# Antibody variants against the probable scaffold protein gp13

The target is the probable scaffold protein gp13 of Escherichia phage T7.

Target sequence: MMTIRPTKSTDFEVFTPAHHDILEAKAAGIEPSFPDASECVTLSLYGFPLAIGGNCGDQCWFVTSDQVWRLSGKAKRKFRKLIMEYRDKMLEKYDTLWNYVWVGNTSHIRFLKTIGAVFHEEYTRDGQFQLFTITKGG

Starting antibody Fv, numbered sequentially along each chain: VH: EVQLVQSGAEVKKPGESLKISCKGSGYTFNILINGWVRQMPGKGLEWMGIINLDEGSARYSPSFQGQVTISADKSITTAYLQWSSLKASDTAMYYCARPSSDSPLAYWGQGTLVTVSS VL: DIVMTQTPLSSPVTLGQPASISCRSSQSLLDSSGDSALSWLQQRPGQPPRLLIYDASERFSGVPDRFSGSGAGTDFTLKISRVEAEDVGVYYCMQDLEDPYTFGGGTKVEIK

Predicted starting complex, target first:
């Protein structure tokens, strides 16, 4: 089944980030790396990670696998529902969640809009990253 | 339709190696995950482990960790179960199974009977 | 490991009468989405297992509606409303909430 759980260090060994997430790291000029597993959550299907994410305070982040695009319609809706439940849990602690997303990561931007992200076009980082915020629905 | 076709029955002696296969076809979903289940003669079902064919990563039941190797060749949608040195106690029926979008063991192979005796 | 306990071990049933099989897990199988990670399998004599029910109550494609699943959390039931000759076999519950995936010990349904 599909669920969100605390990340195990072995999740990093088997997880293959989506191509656009790899390109996003390259655009930021950084080597891709994960925080310690104790700081992360994993969205898994049959135990295999589909996404790894977490928060640094009110800054939220998720990296997805290309496998997400291969889910059935029902499974994609469950994936989004689980992300929204995580979002709602974090919004109990923080008034606003935020991050920057690479403008070339169009699939990620589209997904973020479906979960309530608002993009602030006037505020960019290095001309390549767009600020988004998520607030309690309202 | 989804079909899982396993390799044929095997008769082996203790100490011999063996690699059996499970080839899938007819997919309408794209997550290539393959589980292996043992059924000893006259006994119930035991989950041995599972592999993601796209990533080549396997997870094992603790009872089978270090006892077998689960591997895959995604180019031919085939999963493998392998022993380096068979024991008489490995005599069993071995099933492969794959998930649907909503169930982990939705589709089953016909089984491979492995008989290990001197 | 999550222990799956099935009762009864054997269920002799008169043809056309109902059968009921119980499965109990050692811990809740409820996931964060409210689904129960519980499946029911049927194994006819000499055949591989086949999926009947997933998510505790959802009938898999091609399964006759005389099969129904119920329960949540730790207690689950498979019912056959009118047993037919082709329903003879062993029935297993299985959980996939966490590794290792585990099966119940099986319930043999037979015609008496």
């Amino acid at each position: 089944m599909m669920t969100i759980r605390p990340t195990k260090s072995t999740d990093f060994e088997v997880f293959t980030p989506a191509h656009h997430d790899i390109l996003e790291a390259k655009a930021a000029g950084i080597e891709p790396s994960f925080p310690d597993a104790s700081e992360c959550v994993t969205l898994s299907l049959y135990g295999f990670p589909l996404a790894i994410g977490g928060n640094c305070g009110d800054q939220c982040w998720f990296v997805t696998s290309d496998q997400v695009w291969r889910l059935s319609g029902k499974a994609k809706r469950k994936f989004r529902k689980l992300i929204m439940e995580y979002r709602d849990k974090m919004l109990e602690k923080y008034d606003t969640l935020w991050n920057y997303v690479w403008v070339g990561n169009t699939s990620h931007i589209r997904f973020l809009k479906t979960i309530g992200a608002v993009f602030h076009e006037e505020y960019t980082r290095d001309g390549q990253f767009q600020l988004f915020t998520i607030t309690k629905g309202g | 339709e989804v079909q899982l076709v396993q390799s044929g029955a095997e008769v082996k002696k203790p100490g011999e190696s063996l690699k059996i296969s499970c080839k899938g076809s007819g997919y309408t979903f794209n997550i290539l995950i393959n589980g292996w289940v043992r059924q000893m003669p006259g006994k119930g079902l035991e989950w041995m482990g599972i592999i993601n064919l796209d990533e080549g990563s396997a997870r094992y039941s603790p009872s089978f960790q270090g006892q077998v190797t689960i591997s895959a060749d995604k180019s031919i949608t085939t999963a493998y179960l392998q022993w380096s040195s068979l024991k008489a106690s490995d005599t069993a029926m071995y099933y492969c199974a794959r998930p649907s979008s909503d169930s982990p063991l939705a589709y089953w192979g016909q089984g491979t009977l492995v008989t290990v005796s001197s | 490991d999550i222990v799956m306990t099935q009762t009864p071990l054997s269920s002799p049933v008169t043809l056309g009468q109902p059968a009921s099989i119980s499965c109990r897990s050692s811990q809740s199988l409820l996931d964060s989405s409210g689904d129960s990670a519980l499946s029911w399998l049927q194994q006819r004599p000499g055949q591989p297992p086949r999926l009947l029910i997933y998510d505790a109550s959802e009938r898999f494609s091609g399964v006759p509606d005389r099969f129904s699943g119920s329960g949540a959390g730790t207690d689950f039931t498979l019912k056959i409303s009118r047993v037919e000759a082709e329903d003879v076999g062993v029935y297993y519950c299985m959980q996939d909430l966490e590794d290792p995936y585990t099966f119940g010990g099986g319930t043999k349904v037979e015609i008496k």

All structures and changes in binding here are computed, not measured.

## Heavy CDR1 and CDR2 and their surroundings

The first candidate carries heavy N30G, N52D and P104A, and is predicted to bind worse than the starting sequence. Heavy Asp52 lies against target Phe48 as the asparagine does, and a charge beside this ring may be costly. Heavy Ala104 adds a backbone hydrogen bond to target Tyr46, but light Asp96 loses its bond to target Met1.

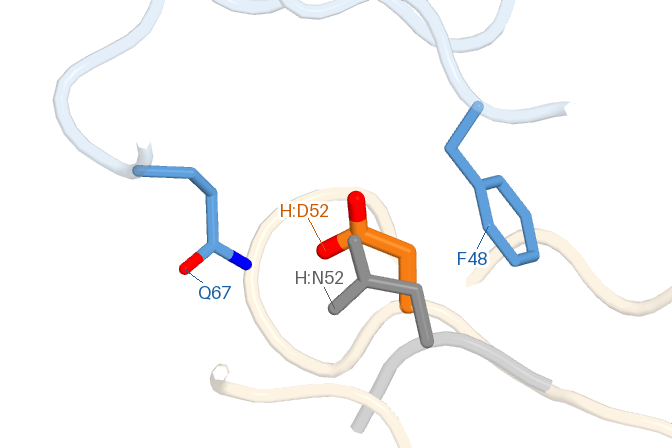
Heavy N52D near target Phe48 and Gln67, with the old side chain gray, the new one orange and target residues blue. Dashes in these pictures mark polar contacts in a single prediction; the description keeps to bonds found in a majority of the models.

With heavy D54H and R59W plus light D31W, predicted affinity decreases. The heavy mutations remove hydrogen bonds to target Gln67 and the Tyr46 backbone. Light Trp31 touches target Met1, Met2 and Lys78 but cannot keep the salt bridge to that lysine. Added bulk seems a poor exchange for these polar pairings.

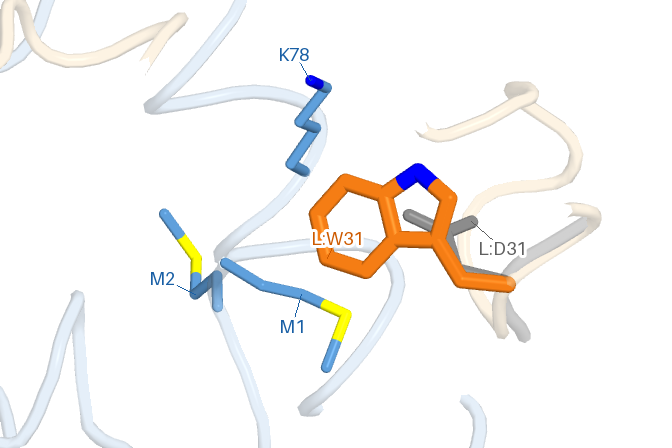
Light D31W with target Met1, Met2 and Lys78, the old binder overlaid on the new pose.

Heavy F29R and N30G together are predicted to boost binding. Heavy Phe29 has no stable target contact, whereas Arg29 and Gly30 both graze target Arg70, which hardly explains the gain. The effect may be indirect, since heavy Glu55 acquires a hydrogen bond to target Gln67. This candidate becomes the parent sequence.

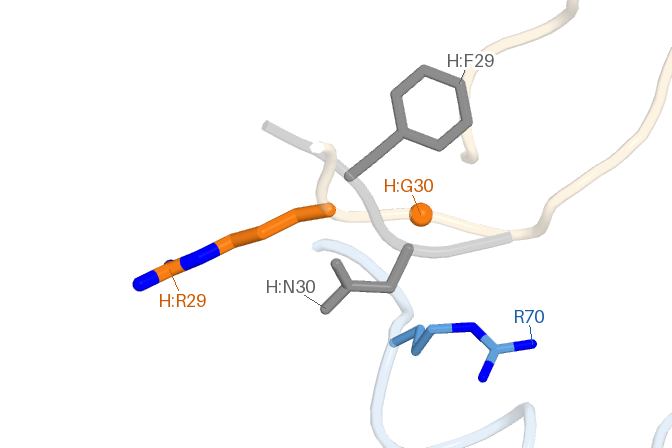
Heavy F29R and N30G beside target Arg70.

## The patch around target Phe48

Combining heavy E55Y with light E58D and L97F leaves predicted affinity about the same. Heavy Glu55 reaches target Val14 and Gln67; the tyrosine also covers Phe15, Thr16, Phe48 and Pro49, and hydrogen-bonds to Ser65 and the Pro49 backbone. Light Asp58 gains a salt bridge to target Lys74, and light Phe97 rests on target Met1. Despite the richer contacts, the parent sequence stays.

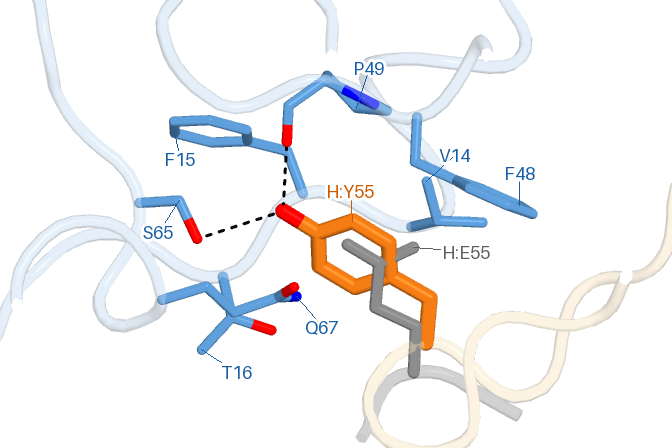
Heavy E55Y among target Val14, Phe48, Pro49, Ser65 and Gln67.

Heavy E55Y with heavy S100T and S103A is predicted to bind better. Heavy Tyr55 again spreads over target Phe48 and Pro49, while heavy residues 100 and 103 keep their backbone hydrogen bonds to target Tyr46. The CDR3 mutations might steady that loop, but no single contribution is isolated. All three join the parent sequence.

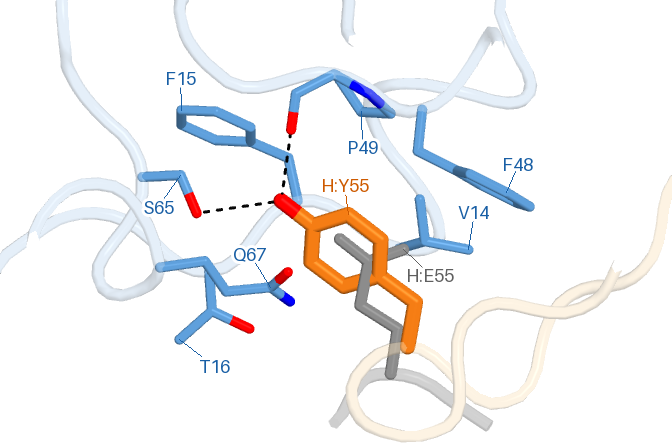
Heavy E55Y facing target Val14, Phe15, Phe48, Pro49 and Ser65.

## Contacts near target Arg70, Lys81 and Met1

Predicted affinity holds steady with heavy R29Y and G30Q plus light S33A. Heavy Tyr29 takes over the arginine's contact with target Trp69, and heavy position 30 loses its backbone hydrogen bond to target Arg70. Light Ala33 retains the backbone bond to target Lys81, which needs no serine hydroxyl. None is kept.

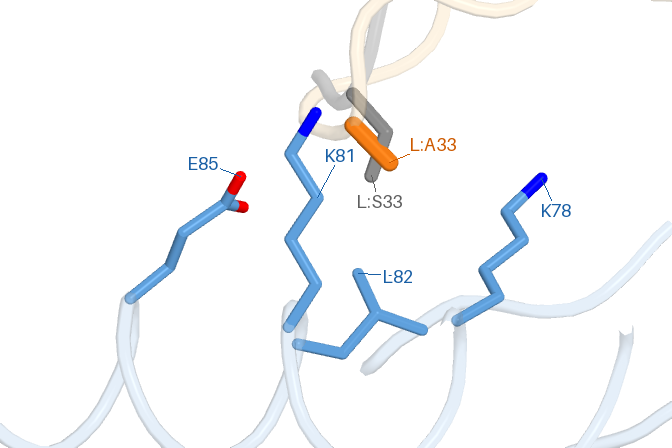
Light S33A with target Lys78, Lys81, Leu82 and Glu85.

Light A37H alone is predicted to make little difference to binding. The histidine settles against target Met1, which alanine only brushes, but filling this space apparently earns nothing. The parent sequence keeps alanine.

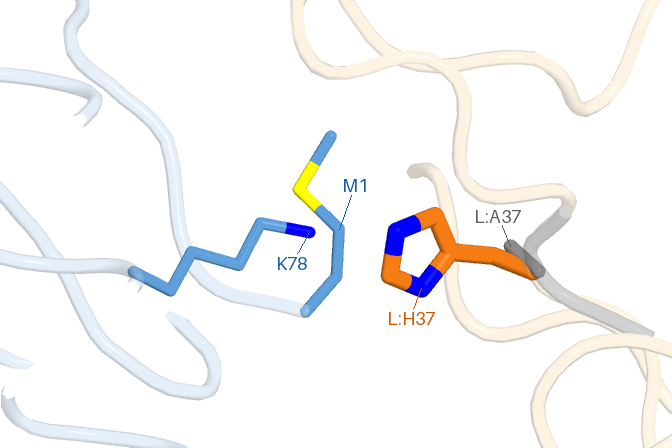
Light A37H near target Met1 and Lys78.

For heavy D54Q, predicted affinity is essentially unchanged. Glutamine stays against target Gln67 and trades a salt bridge with target Arg70 for a hydrogen bond to target Asp66. The exchange appears even, and the aspartate remains.

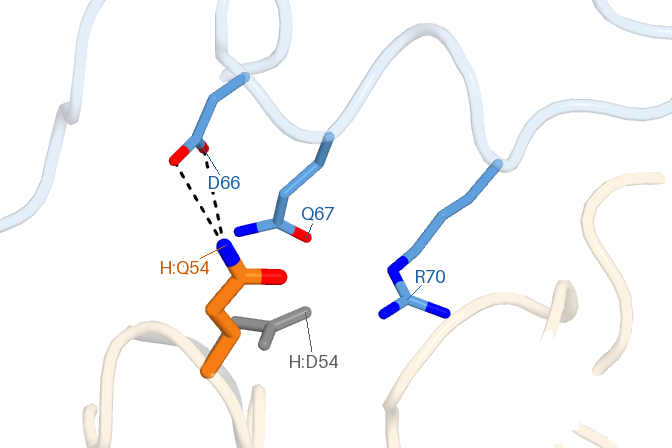
Heavy D54Q beside target Asp66, Gln67 and Arg70.

## The CDR3 loops

The candidate with light A37N and Y101W is predicted to bind about as well as the parent sequence. Glancing contacts become closer ones, light Asn37 with target Met1 and light Trp101 with target Tyr46. Heavy Gly30 and Leu32 lose contacts with target Arg70, possibly offsetting this. Neither mutation is retained.

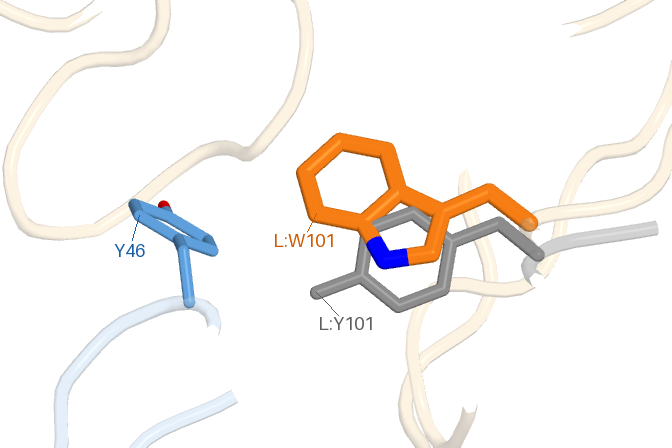
Light Y101W against target Tyr46.

With heavy P99M alone, predicted affinity is slightly higher. Both proline and methionine lie against target Tyr46, and light Tyr101 now closes onto that ring too. The flexible, nonpolar methionine may fit around it a little more snugly. This mutation enters the parent sequence.

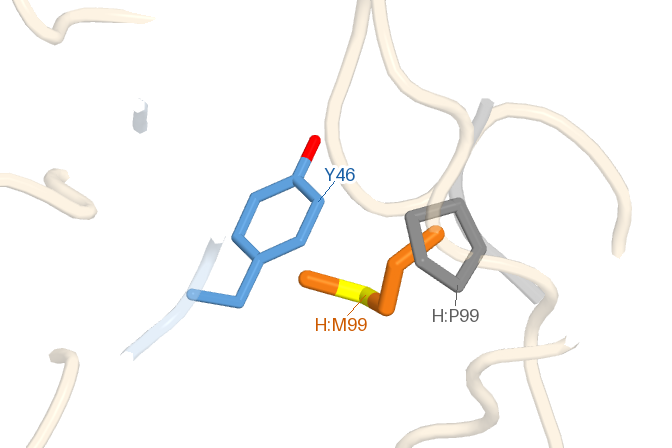
Heavy P99M next to target Tyr46.

Heavy I51S and S101K with light D31E are predicted to diminish binding. Heavy Ser101 hydrogen-bonds to the side chain and backbone of target Ser72; lysine still touches that residue but forfeits the bonds. Light Glu31 preserves the salt bridge to target Lys78, and heavy position 51 only skims target Phe48 either way. The lost bonds are a plausible cause, though removing the isoleucine could also loosen the antibody's own packing. The candidate is dropped.

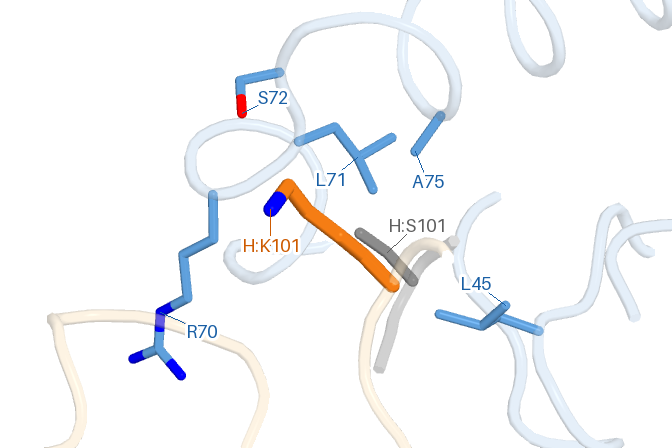
Heavy S101K with target Leu71, Ser72 and Ala75.

## Heavy CDR2 and the light-chain loops

Heavy Y55E with light L97I gives no clear change in predicted affinity. The restored glutamate contacts target Val14 and Gln67, giving up Phe48, Pro49 and Ser65, while light Ile97 scarcely reaches target Met1. This suggests that heavy Tyr55 matters less than its broad footprint implies. The parent sequence stands.

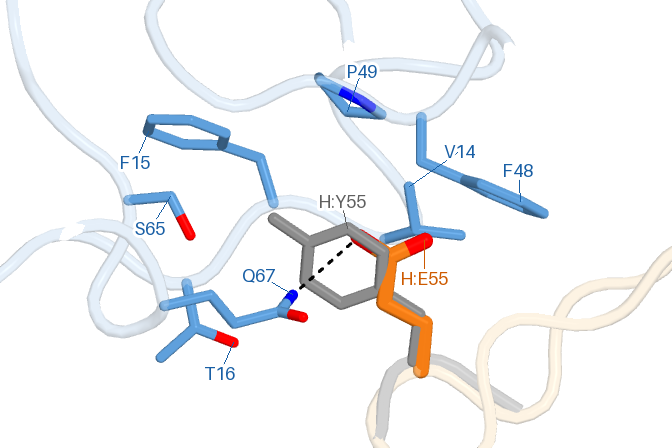
Heavy Y55E among target Val14, Phe48, Pro49, Ser65 and Gln67.

Heavy Y55L and M99A plus light S33T are predicted to leave binding much as it is. Heavy Leu55 touches target Val14 and Phe48 without the tyrosine's hydrogen bonds, and heavy Ala99 still meets target Tyr46. Light Thr33 swaps a hydrogen bond to target Glu85 for contact with Leu82. The set appears tolerated but is not carried forward.

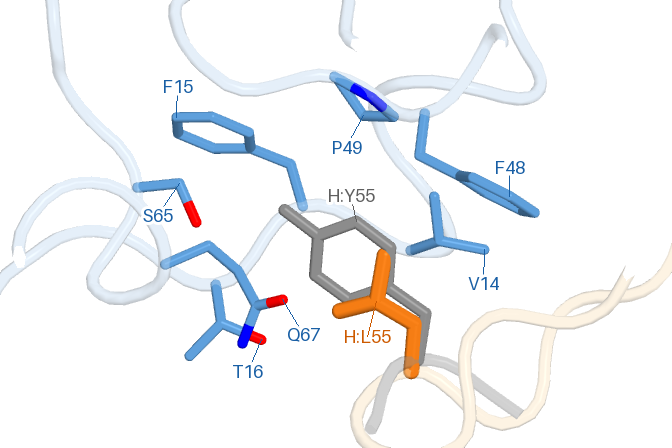
Heavy Y55L near target Val14, Phe48, Pro49 and Ser65.

With heavy R29Y and R59H and light S33Q, predicted affinity stays level. Heavy position 29 remains peripheral. Heavy His59 leans on target Gly47 and Phe48 in place of the arginine's hydrogen bond to the Tyr46 backbone. Light Gln33 loses the bonds to target Lys81 and Glu85 but reaches Leu82. New packing may offset the missing bonds, and the parent sequence is retained.

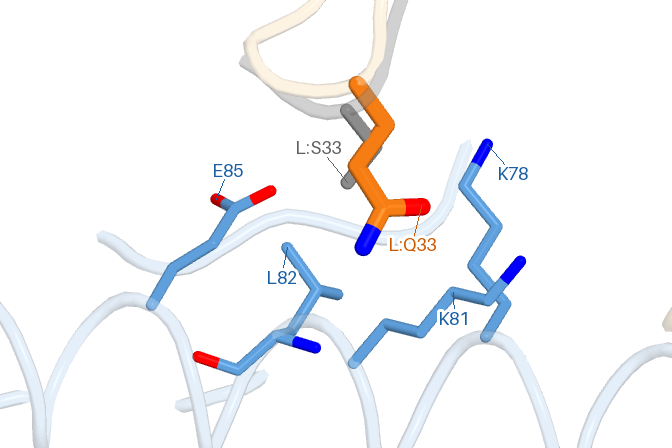
Light S33Q beside target Lys78, Lys81, Leu82 and Glu85.

## The whole interface

The best design carries heavy F29R, N30G, E55Y, P99M, S100T and S103A, and is predicted to bind far better than the start.

Its sequence: VH: EVQLVQSGAEVKKPGESLKISCKGSGYTRGILINGWVRQMPGKGLEWMGIINLDYGSARYSPSFQGQVTISADKSITTAYLQWSSLKASDTAMYYCARMTSDAPLAYWGQGTLVTVSS VL: DIVMTQTPLSSPVTLGQPASISCRSSQSLLDSSGDSALSWLQQRPGQPPRLLIYDASERFSGVPDRFSGSGAGTDFTLKISRVEAEDVGVYYCMQDLEDPYTFGGGTKVEIK

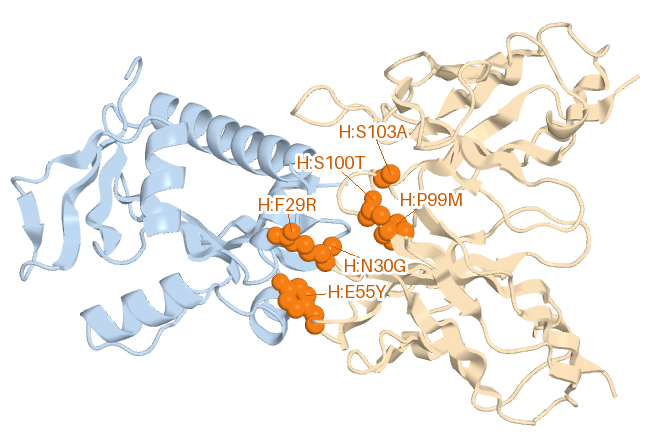
The final complex, with the target pale blue, the binder pale orange and side chains that differ from the start as orange spheres.

The predictions favor a nonpolar cradle for target Tyr46 and Phe48, built from heavy Ile33, Ile50, Met99 and Pro104 and light Tyr101, with backbone hydrogen bonds from heavy Thr100 and Ala103. Around it, they favor small, polar heavy Ser101 at target Ser72, neutral heavy Asn52 at target Phe48, and acidic light residues 31 and 35 at target Lys78. Heavy Arg29 with Gly30 is preferred to the starting pair, although tyrosine with glutamine fares similarly in one combination.

Heavy positions 54 and 55 and light positions 33 and 37 accept varied side chains, and extra contacts there do not reliably raise predicted affinity. On evidence from combined mutations only, the predictions argue against a charge at heavy 52, lysine at heavy 101 together with serine at heavy 51, and replacing several polar contacts with bulky aromatic rings at once.